A methionine, set among leucine, phenylalanine and acidic residues on a helix, marks the site considered here on the AP complex subunit sigma of teleost fish (Teleostei). Beside this largely hydrophobic patch, an arginine on a strand and two glutamines in a loop form a polar flank. The binder is a nanobody (VHH) of 112 residues. All complexes described here are computed, and the binding outcomes drawn from them are predictions rather than measurements.

The target sequence is: MIKFLLMVNKQGQTRLSKYYEAVDLGKRAALEADVVRGCLARRKEECSFVEYKDYKLVYRQYAALFIVVGVTENENELSIYELVHNFVEVLDKYFSRVSELDIMFNLDKVHIILDEMILNGHIVETNKNRILAPLLALDKMTES

The starting nanobody sequence is: EVQLVESGGGLVQAGGSLRLSCVASGIDISYNYLAWYRQPPGNERDWVATILNDETKYADSVKGRFTVSRDNAKNTLYLQMNSLEPEDTATYYCWDKDAKIWGQGTLVTVSS

Folding the sequences together gives this model.
Amino acid sequence: MIKFLLMVNKQGQTRLSKYYEAVDLGKRAALEADVVRGCLARRKEECSFVEYKDYKLVYRQYAALFIVVGVTENENELSIYELVHNFVEVLDKYFSRVSELDIMFNLDKVHIILDEMILNGHIVETNKNRILAPLLALDKMTES
Amino acid sequence: EVQLVESGGGLVQAGGSLRLSCVASGIDISYNYLAWYRQPPGNERDWVATILNDETKYADSVKGRFTVSRDNAKNTLYLQMNSLEPEDTATYYCWDKDAKIWGQGTLVTVSS
Repeated sequence: MIKFLLMVNKQGQTRLSKYYEAVDLGKRAALEADVVRGCLARRKEECSFVEYKDYKLVYRQYAALFIVVGVTENENELSIYELVHNFVEVLDKYFSRVSELDIMFNLDKVHIILDEMILNGHIVETNKNRILAPLLALDKMTES
Repeated sequence: EVQLVESGGGLVQAGGSLRLSCVASGIDISYNYLAWYRQPPGNERDWVATILNDETKYADSVKGRFTVSRDNAKNTLYLQMNSLEPEDTATYYCWDKDAKIWGQGTLVTVSS
């Protein structure tokens, strides 16, 4: 089960967070700081799978951004690793090479994409065209 | 003490140019989400331009006329305003979204 997904920059600033279980708002900052320390300090050659408390962390770096996914012990890390790659490919398809500013300026659209891919902590869609279809339909409605 | 201080506002004729500055103290703005907003007399505060890292975005009403930039060595955000129109008359504010602070504003008046 996926518990959370974070997008953080190289300075450790959280640009997007999605929690699939309730985490108290006061505890989110400490969790995010710990995850950042555990993932961003690692060398490029090191394994992208990290243990943190009761979570397994799967992370990938894409240019200036890190994507970190916290999952339960019984979750398949390789499936999550591919999910993260697929998510960035979907973002790149929509934004034509996504930037940190694109994320910050379009958080609502990024959350729409995530909600098509992950439901209640489970991967529910991997096809990029299907993932983007609802967002593209919304864009067409706001143009008219 | 953490603050943003705008300067460079004033009276300018239509078609003229001004450069606004926003000097930050007590924080490093180099990697922060920074924006310019403006509040025309009697109206709400409107977004003008944003910079994050080397990426910029502009409101349609100012695109091609205004340029946002940052000098990290001086810890300063800039707004270069060209081809000014009377509709650009407003108090201009800088905003640091990551630090959650506003400047006090600088008044720009564009005469016809």

Residues are numbered sequentially along each chain, not by an antibody convention. In the starting complex, binder Tyr33 in CDR1, Leu52 and Lys57 in CDR2, Lys97 in CDR3 and the framework residue Trp47 together cover target Leu101, Met104 and Phe105. Binder Tyr31, Asn32 and Asp98 meet the flank formed by target Gln11, Gln13 and Arg15. Every swap is made in the binder, and each variant is compared with the parent sequence, meaning the best design up to that point.

For p.Thr56Pro, in CDR2, the predicted direction of binding is upward. Threonine and proline alike only graze target Leu101. The visible changes lie next door, where binder Glu55 trades its packing against target Ser99 for a hydrogen bond and comes close to the like charge of target Asp102. Proline restricts the backbone and may thereby reposition its neighbour, although these mixed changes do not clearly explain the gain. The swap is carried forward.

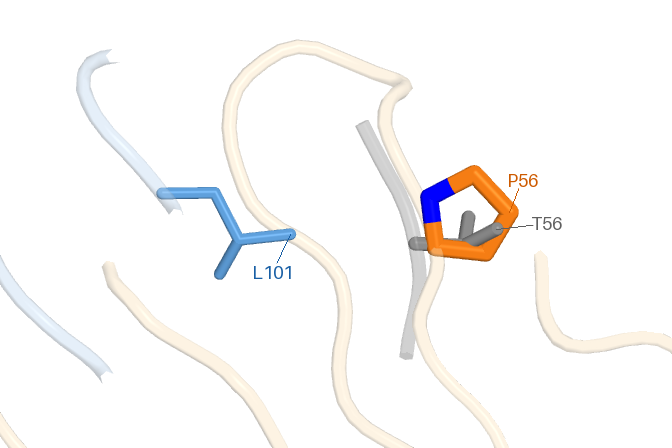
The p.Thr56Pro swap beside target Leu101, with the old side chain in gray, the new one in orange and the target in blue. Each close-up shows one of several predicted models, with close polar atoms joined by dashes; only those that persist from model to model count as bonds in the text.

With p.Tyr31His/p.Lys97Arg, the binder is predicted to hold the target more avidly. His31 in CDR1 rests against target Gln11 and keeps the backbone hydrogen bond to target Arg15, as tyrosine does. Arg97 in CDR3, like the lysine in the parent sequence, lies against target Met104 and hydrogen bonds to its backbone. A smaller ring and a broader hydrogen-bond donor might fit these places better, but the contacts are unchanged and neither swap can be credited alone. Both enter the parent sequence.

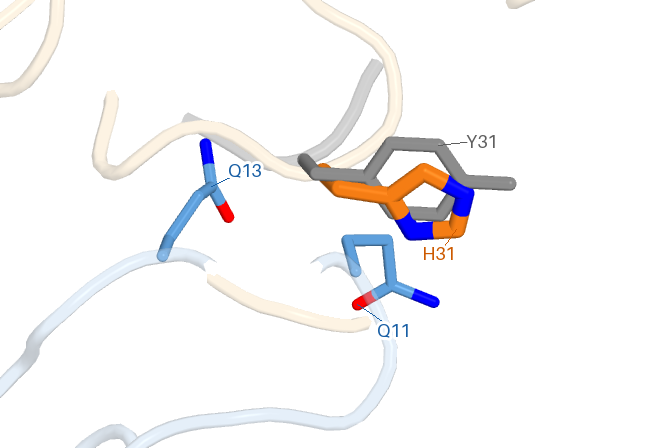
The p.Tyr31His swap beside target Gln11 and Gln13.

The p.Pro56Thr variant, which restores the original threonine, would be expected to bind more tightly than the parent sequence. Position 56 remains in marginal contact with target Leu101, while binder Glu55 no longer sits close to target Asp102. Relief of that repulsion is a plausible benefit, yet proline is favored in the earlier background despite it. The preference may therefore depend on the swaps at binder positions 31 and 97, and the contacts do not settle the matter. Thr56 is kept, together with His31 and Arg97.

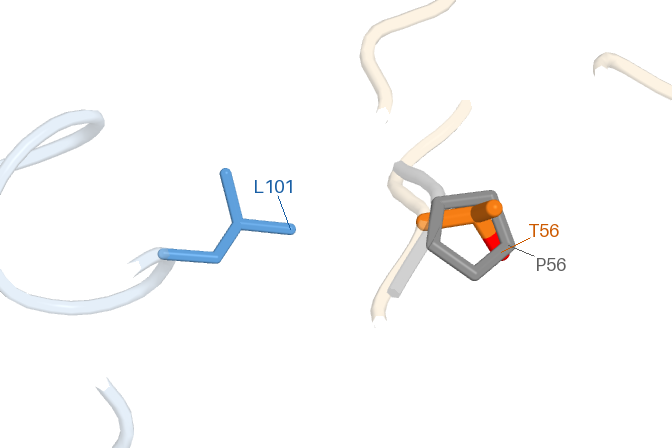
The p.Pro56Thr swap beside target Leu101.

According to the model, p.Leu52Phe probably lowers affinity sharply. In the parent sequence, this CDR2 leucine nestles against Glu100, Leu101 and Met104 on the target helix, whereas the variant cannot be placed reliably on the target. Phenylalanine is also hydrophobic, so the likely difficulty is fitting a larger, flat ring where a branched aliphatic group sits. Leu52 is retained.

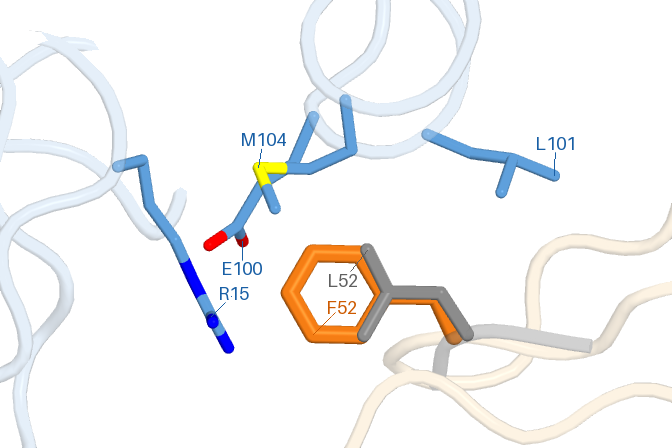
The p.Leu52Phe swap among target Arg15, Glu100, Leu101 and Met104.

The expectation for p.Tyr33Ile, in CDR1, is that it greatly weakens binding. Tyr33 in the parent sequence spans target Leu101, Met104 and Phe105; isoleucine keeps the first two and touches target Arg15, but misses Phe105. Binder Thr50 now meets target Leu101 and Phe105. Meanwhile, the binder loses the His31 backbone hydrogen bond to target Arg15, the packing of Leu52 against target Met104 and the Asn53 hydrogen bond to target Glu100. These scattered losses suggest that the tyrosine helps seat both CDR1 and CDR2, and the swap is discarded.

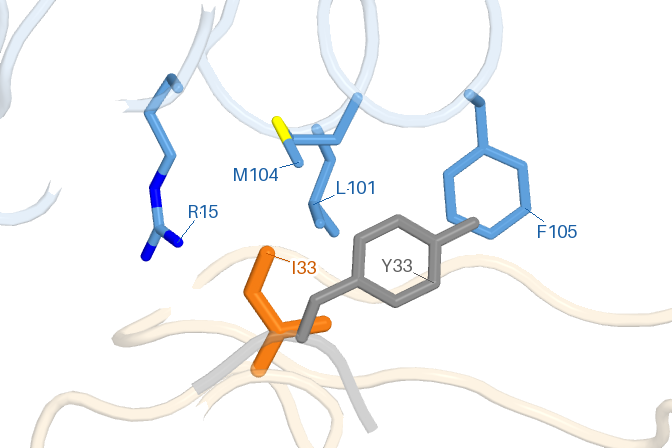
The p.Tyr33Ile swap among target Arg15, Leu101, Met104 and Phe105.

Carrying p.Leu52Glu, the modelled binder engages the target far less readily. The leucine's contacts with the target helix give way to a complex too uncertain to interpret. A carboxylate here would presumably be costly to bury against target Leu101 and Met104, and would also face the negative charge of target Glu100. The parent sequence stands.

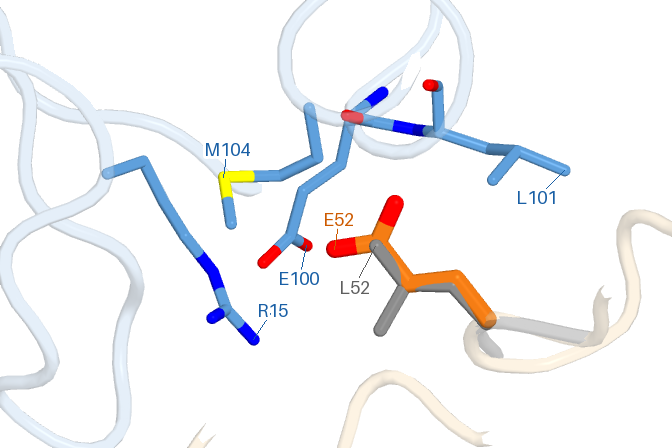
The p.Leu52Glu variant laid onto the parent's pose, with target Arg15, Glu100, Leu101 and Met104.

For p.Leu52Gly, predicted binding moves steeply downward. Glycine has no side chain to replace the leucine against target Glu100, Leu101 and Met104, and no dependable arrangement of the two proteins emerges. Because this swap adds neither bulk nor charge, it suggests that the leucine's packing is valuable in itself, although a more flexible CDR2 may add to the loss. The swap is not kept.

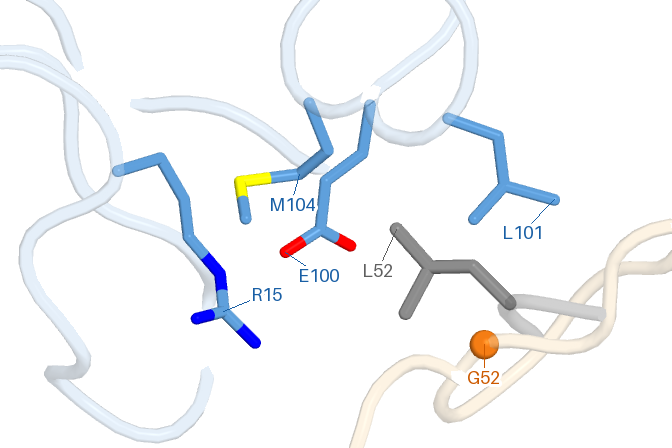
The p.Leu52Gly swap among target Arg15, Glu100, Leu101 and Met104.

With p.Asn53Tyr/p.Lys57Ser, both in CDR2, the model suggests that the binder may well bind much less avidly. In the parent sequence, Asn53 hydrogen bonds to target Glu100, while Lys57 lies along target Leu101 and Phe105 and forms a salt bridge with target Asp102. The variant's binding geometry is unresolved. Serine lacks the lysine's reach and charge, and tyrosine may be too large for the asparagine's role, but their effects cannot be separated. Neither is adopted.

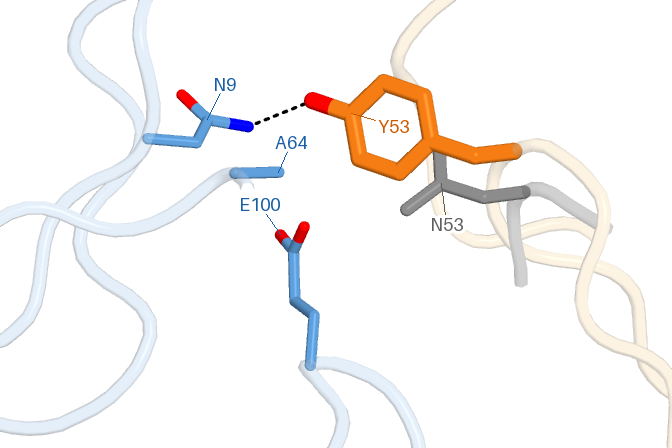
The p.Asn53Tyr swap with target Asn9, Ala64 and Glu100.

One would expect the p.His31Asp variant to bind more weakly than the parent sequence. Aspartate preserves both the packing against target Gln11 and the backbone hydrogen bond to target Arg15, so the contacts do not account for the decline. Possibly a short, strongly hydrated carboxylate makes a poorer partner for the glutamine than the histidine ring does. His31 stays.

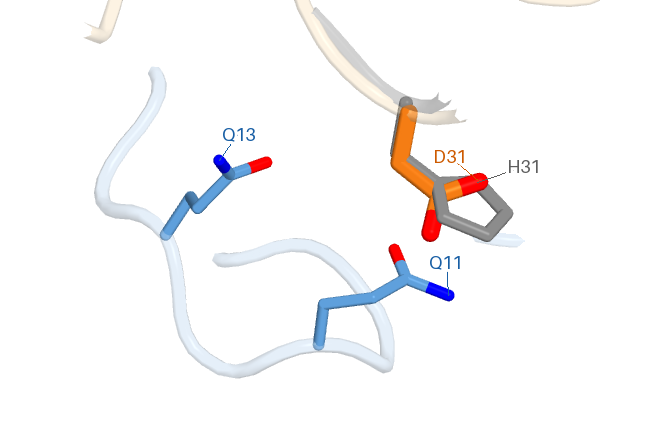
The p.His31Asp swap beside target Gln11 and Gln13.

In the model, p.Tyr33Ala/p.Thr56Asp probably reduces affinity by a wide margin. The variant has no trustworthy placement on the target. Alanine removes the ring that covers target Leu101, Met104 and Phe105, while aspartate puts a negative charge at a position that only brushes target Leu101. The lost ring is the more obvious suspect, but neither swap is tested alone, and both are dropped.

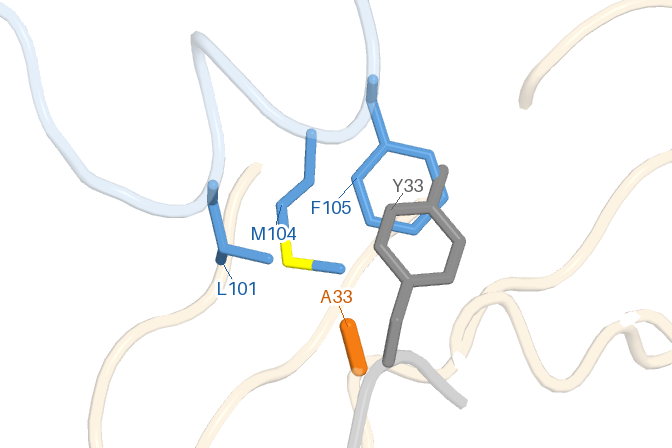
The p.Tyr33Ala swap against target Leu101, Met104 and Phe105.

The prediction for p.Leu52Ser is a severe weakening of binding. In place of the leucine's fit against target Glu100, Leu101 and Met104, the calculation yields no well-defined complex. Serine is small and polar, and would probably leave this nonpolar stretch of the helix poorly covered, as glycine would. The parent sequence is unchanged.

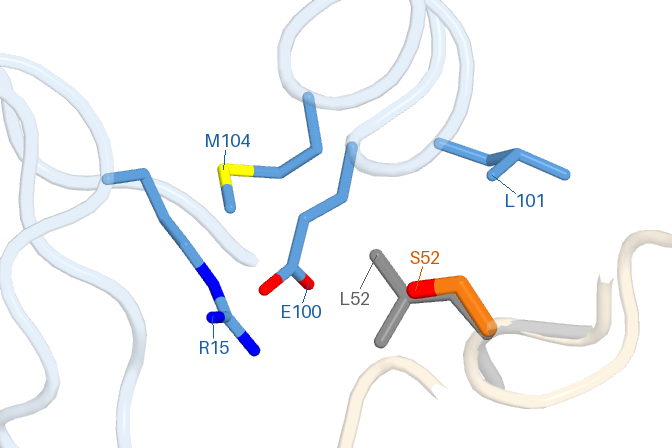
The p.Leu52Ser variant superimposed on the parent's pose, with target Arg15, Glu100, Leu101 and Met104.

Bearing p.Tyr33Val, the binder is computed to bind far less readily. Valine reaches only target Met104, giving up the tyrosine's contacts with Leu101 and Phe105, although binder Thr50 comes to touch the latter. As with isoleucine, the hydrogen bonds from binder His31 to target Arg15 and from binder Asn53 to target Glu100 disappear, and binder Leu52 parts from target Met104. Hydrophobicity alone thus seems insufficient at position 33, and tyrosine is retained.

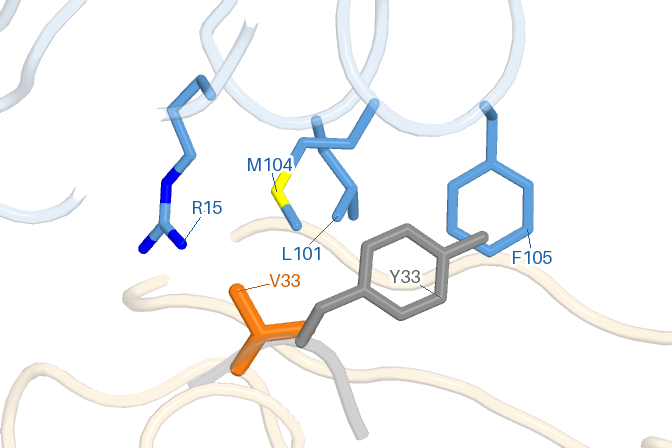
The p.Tyr33Val swap among target Arg15, Leu101, Met104 and Phe105.

For p.His31Asn/p.Tyr33Phe, the computed trend in binding is strongly downward. Asn31 still lies against target Gln11 but lacks the backbone hydrogen bond to target Arg15. Phe33 holds on to target Leu101 and Met104 but no longer meets Phe105. Each position therefore gives up a contact despite the modest chemical changes, and this variant alone cannot apportion the cost. Neither swap is carried forward.

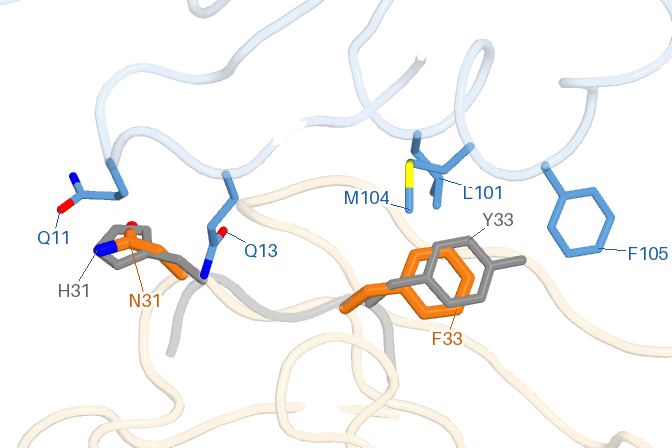
The p.His31Asn/p.Tyr33Phe swaps with target Gln11, Gln13, Leu101, Met104 and Phe105.

On its own, p.Tyr33Phe would be expected to give much weaker binding than the parent sequence. The ring again touches target Leu101 and Met104 while losing Phe105. Removing the hydroxyl is thus enough for a large predicted loss, without any change at binder position 31. No hydrogen bond from that hydroxyl to the target is apparent, so it may instead extend the side chain toward Phe105 or help orient the ring. Tyr33 remains.

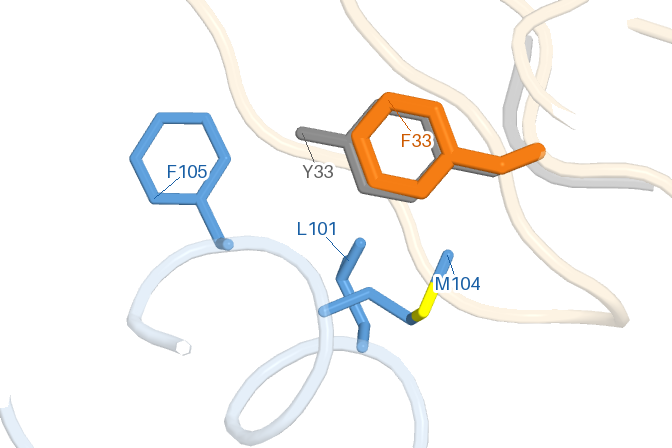
The p.Tyr33Phe swap against target Leu101, Met104 and Phe105.

By the model's account, p.Tyr33Thr probably lowers affinity drastically. Threonine gains a hydrogen bond to target Arg15 but keeps only Met104 of the tyrosine's partners. Binder Thr50 and Asp98 pick up contacts with target Phe105 and Gln13, respectively, while binder His31, Leu52 and Asn53 lose the same interactions as in the isoleucine and valine variants. The new contacts apparently cannot compensate for the poorer fit across the helix, and the swap is set aside.

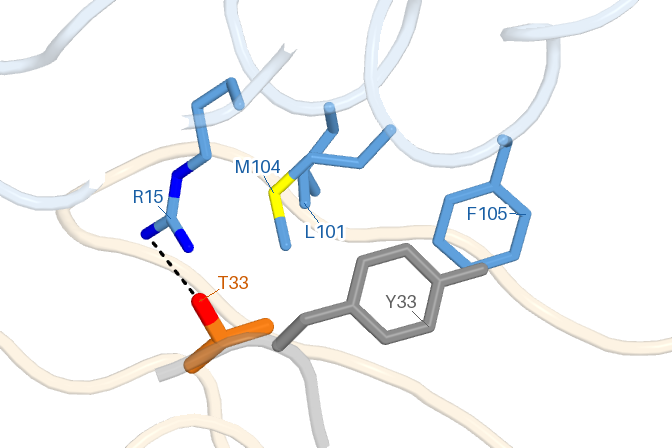
The p.Tyr33Thr swap among target Arg15, Leu101, Met104 and Phe105.

The expected effect of p.Lys57Trp is a major weakening of binding. Lysine serves two purposes here, laying its hydrocarbon stem across target Leu101 and Phe105 and pairing its charged tip with target Asp102. Tryptophan offers nonpolar surface but cannot form the salt bridge, and its rigid bulk may be hard to accommodate. Since the variant finds no convincing position on the target, these explanations cannot be told apart. Lys57 is kept.

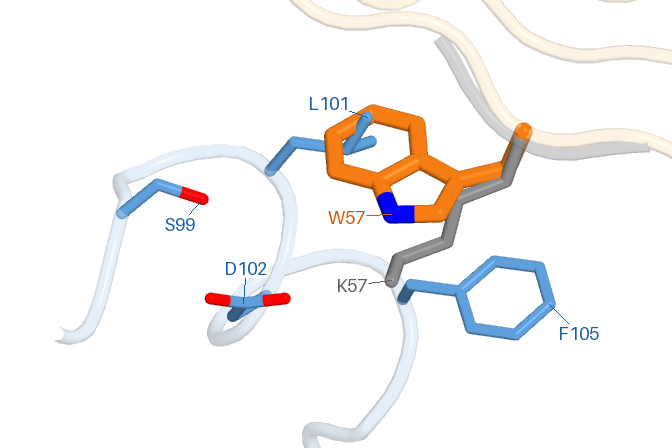
The p.Lys57Trp variant laid onto the parent's pose, with target Ser99, Leu101, Asp102 and Phe105.

Given p.His31Thr/p.Leu52Ile, the binder is predicted to bind much less readily. The parent's contacts, from His31 to target Gln11 and Arg15 and from Leu52 to the target helix, cannot be followed in the poorly determined complex. Isoleucine matches leucine in size but branches nearer the backbone, so the result would fit a strict shape requirement at position 52. Thr31 could also be responsible, however, and both swaps are rejected.

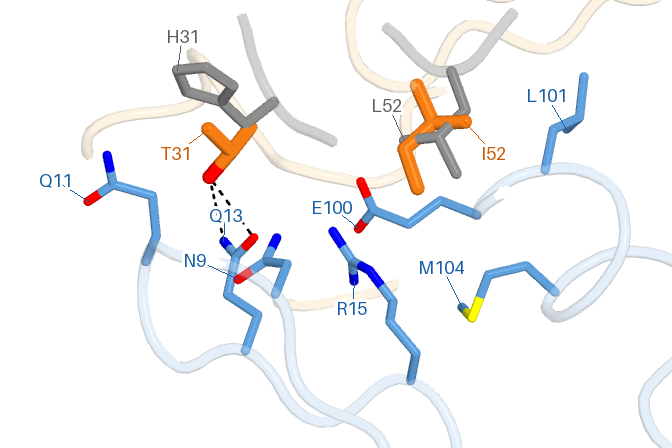
The p.His31Thr/p.Leu52Ile swaps with target Asn9, Gln11, Gln13, Arg15, Glu100, Leu101 and Met104.

For p.Tyr33Lys/p.Asp98Ser, predicted binding falls steeply. Lysine brings a charge to the place where tyrosine covers target Leu101, Met104 and Phe105, and serine removes the CDR3 carboxylate that forms a salt bridge with target Arg15. Either could be damaging, but the swaps arrive together and the modelled complex is too uncertain to show their roles. The parent sequence is retained.

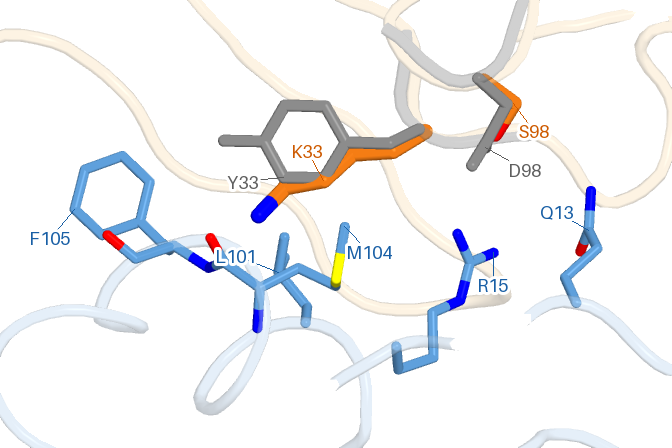
The p.Tyr33Lys/p.Asp98Ser variant superimposed on the parent's pose, with target Gln13, Arg15, Leu101, Met104 and Phe105.

The best design overall is the starting nanobody with p.Tyr31His/p.Lys97Arg, position 56 having returned to threonine. It is predicted to bind far better than the starting design, and its interface is modelled with confidence.

Its sequence is: EVQLVESGGGLVQAGGSLRLSCVASGIDISHNYLAWYRQPPGNERDWVATILNDETKYADSVKGRFTVSRDNAKNTLYLQMNSLEPEDTATYYCWDRDAKIWGQGTLVTVSS

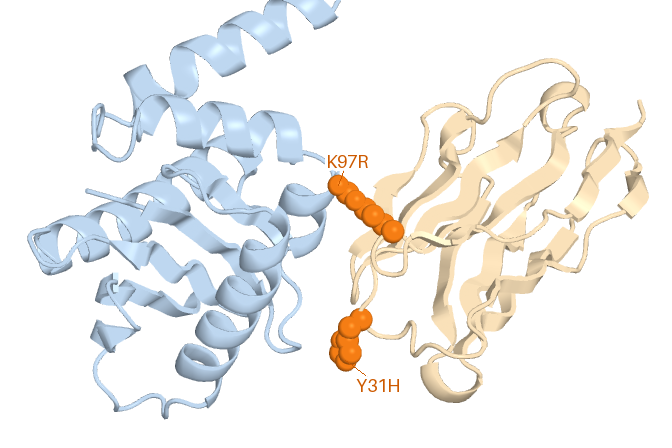
The whole final complex, with the target in pale blue, the binder in pale orange and the side chains changed by p.Tyr31His/p.Lys97Arg as orange spheres.

The predictions favor a binder that covers target Leu101, Met104 and Phe105 with closely matched side chains. This means a tyrosine, complete with its hydroxyl, at binder position 33, a leucine at 52, and a long, positively charged lysine at 57 that also reaches target Asp102. Binder Trp47 and Glu55 add packing against target Phe105 and Leu101, respectively. Around this core, the favored design keeps polar partners, with binder Asn32 bonded to target Gln13, binder Asn53 to target Glu100 and binder Asp98 paired with target Arg15, although none is tested in isolation.

The predicted gains come from swaps that preserve existing contacts, namely histidine at binder position 31 together with arginine at 97, while position 56 shows no consistent preference. The predictions argue against shortening Tyr33 or removing its hydroxyl, against aromatic, acidic or very small residues at 52, against tryptophan at 57 and against aspartate at 31. On this target, they favor a particular shape at each core position over hydrophobicity alone.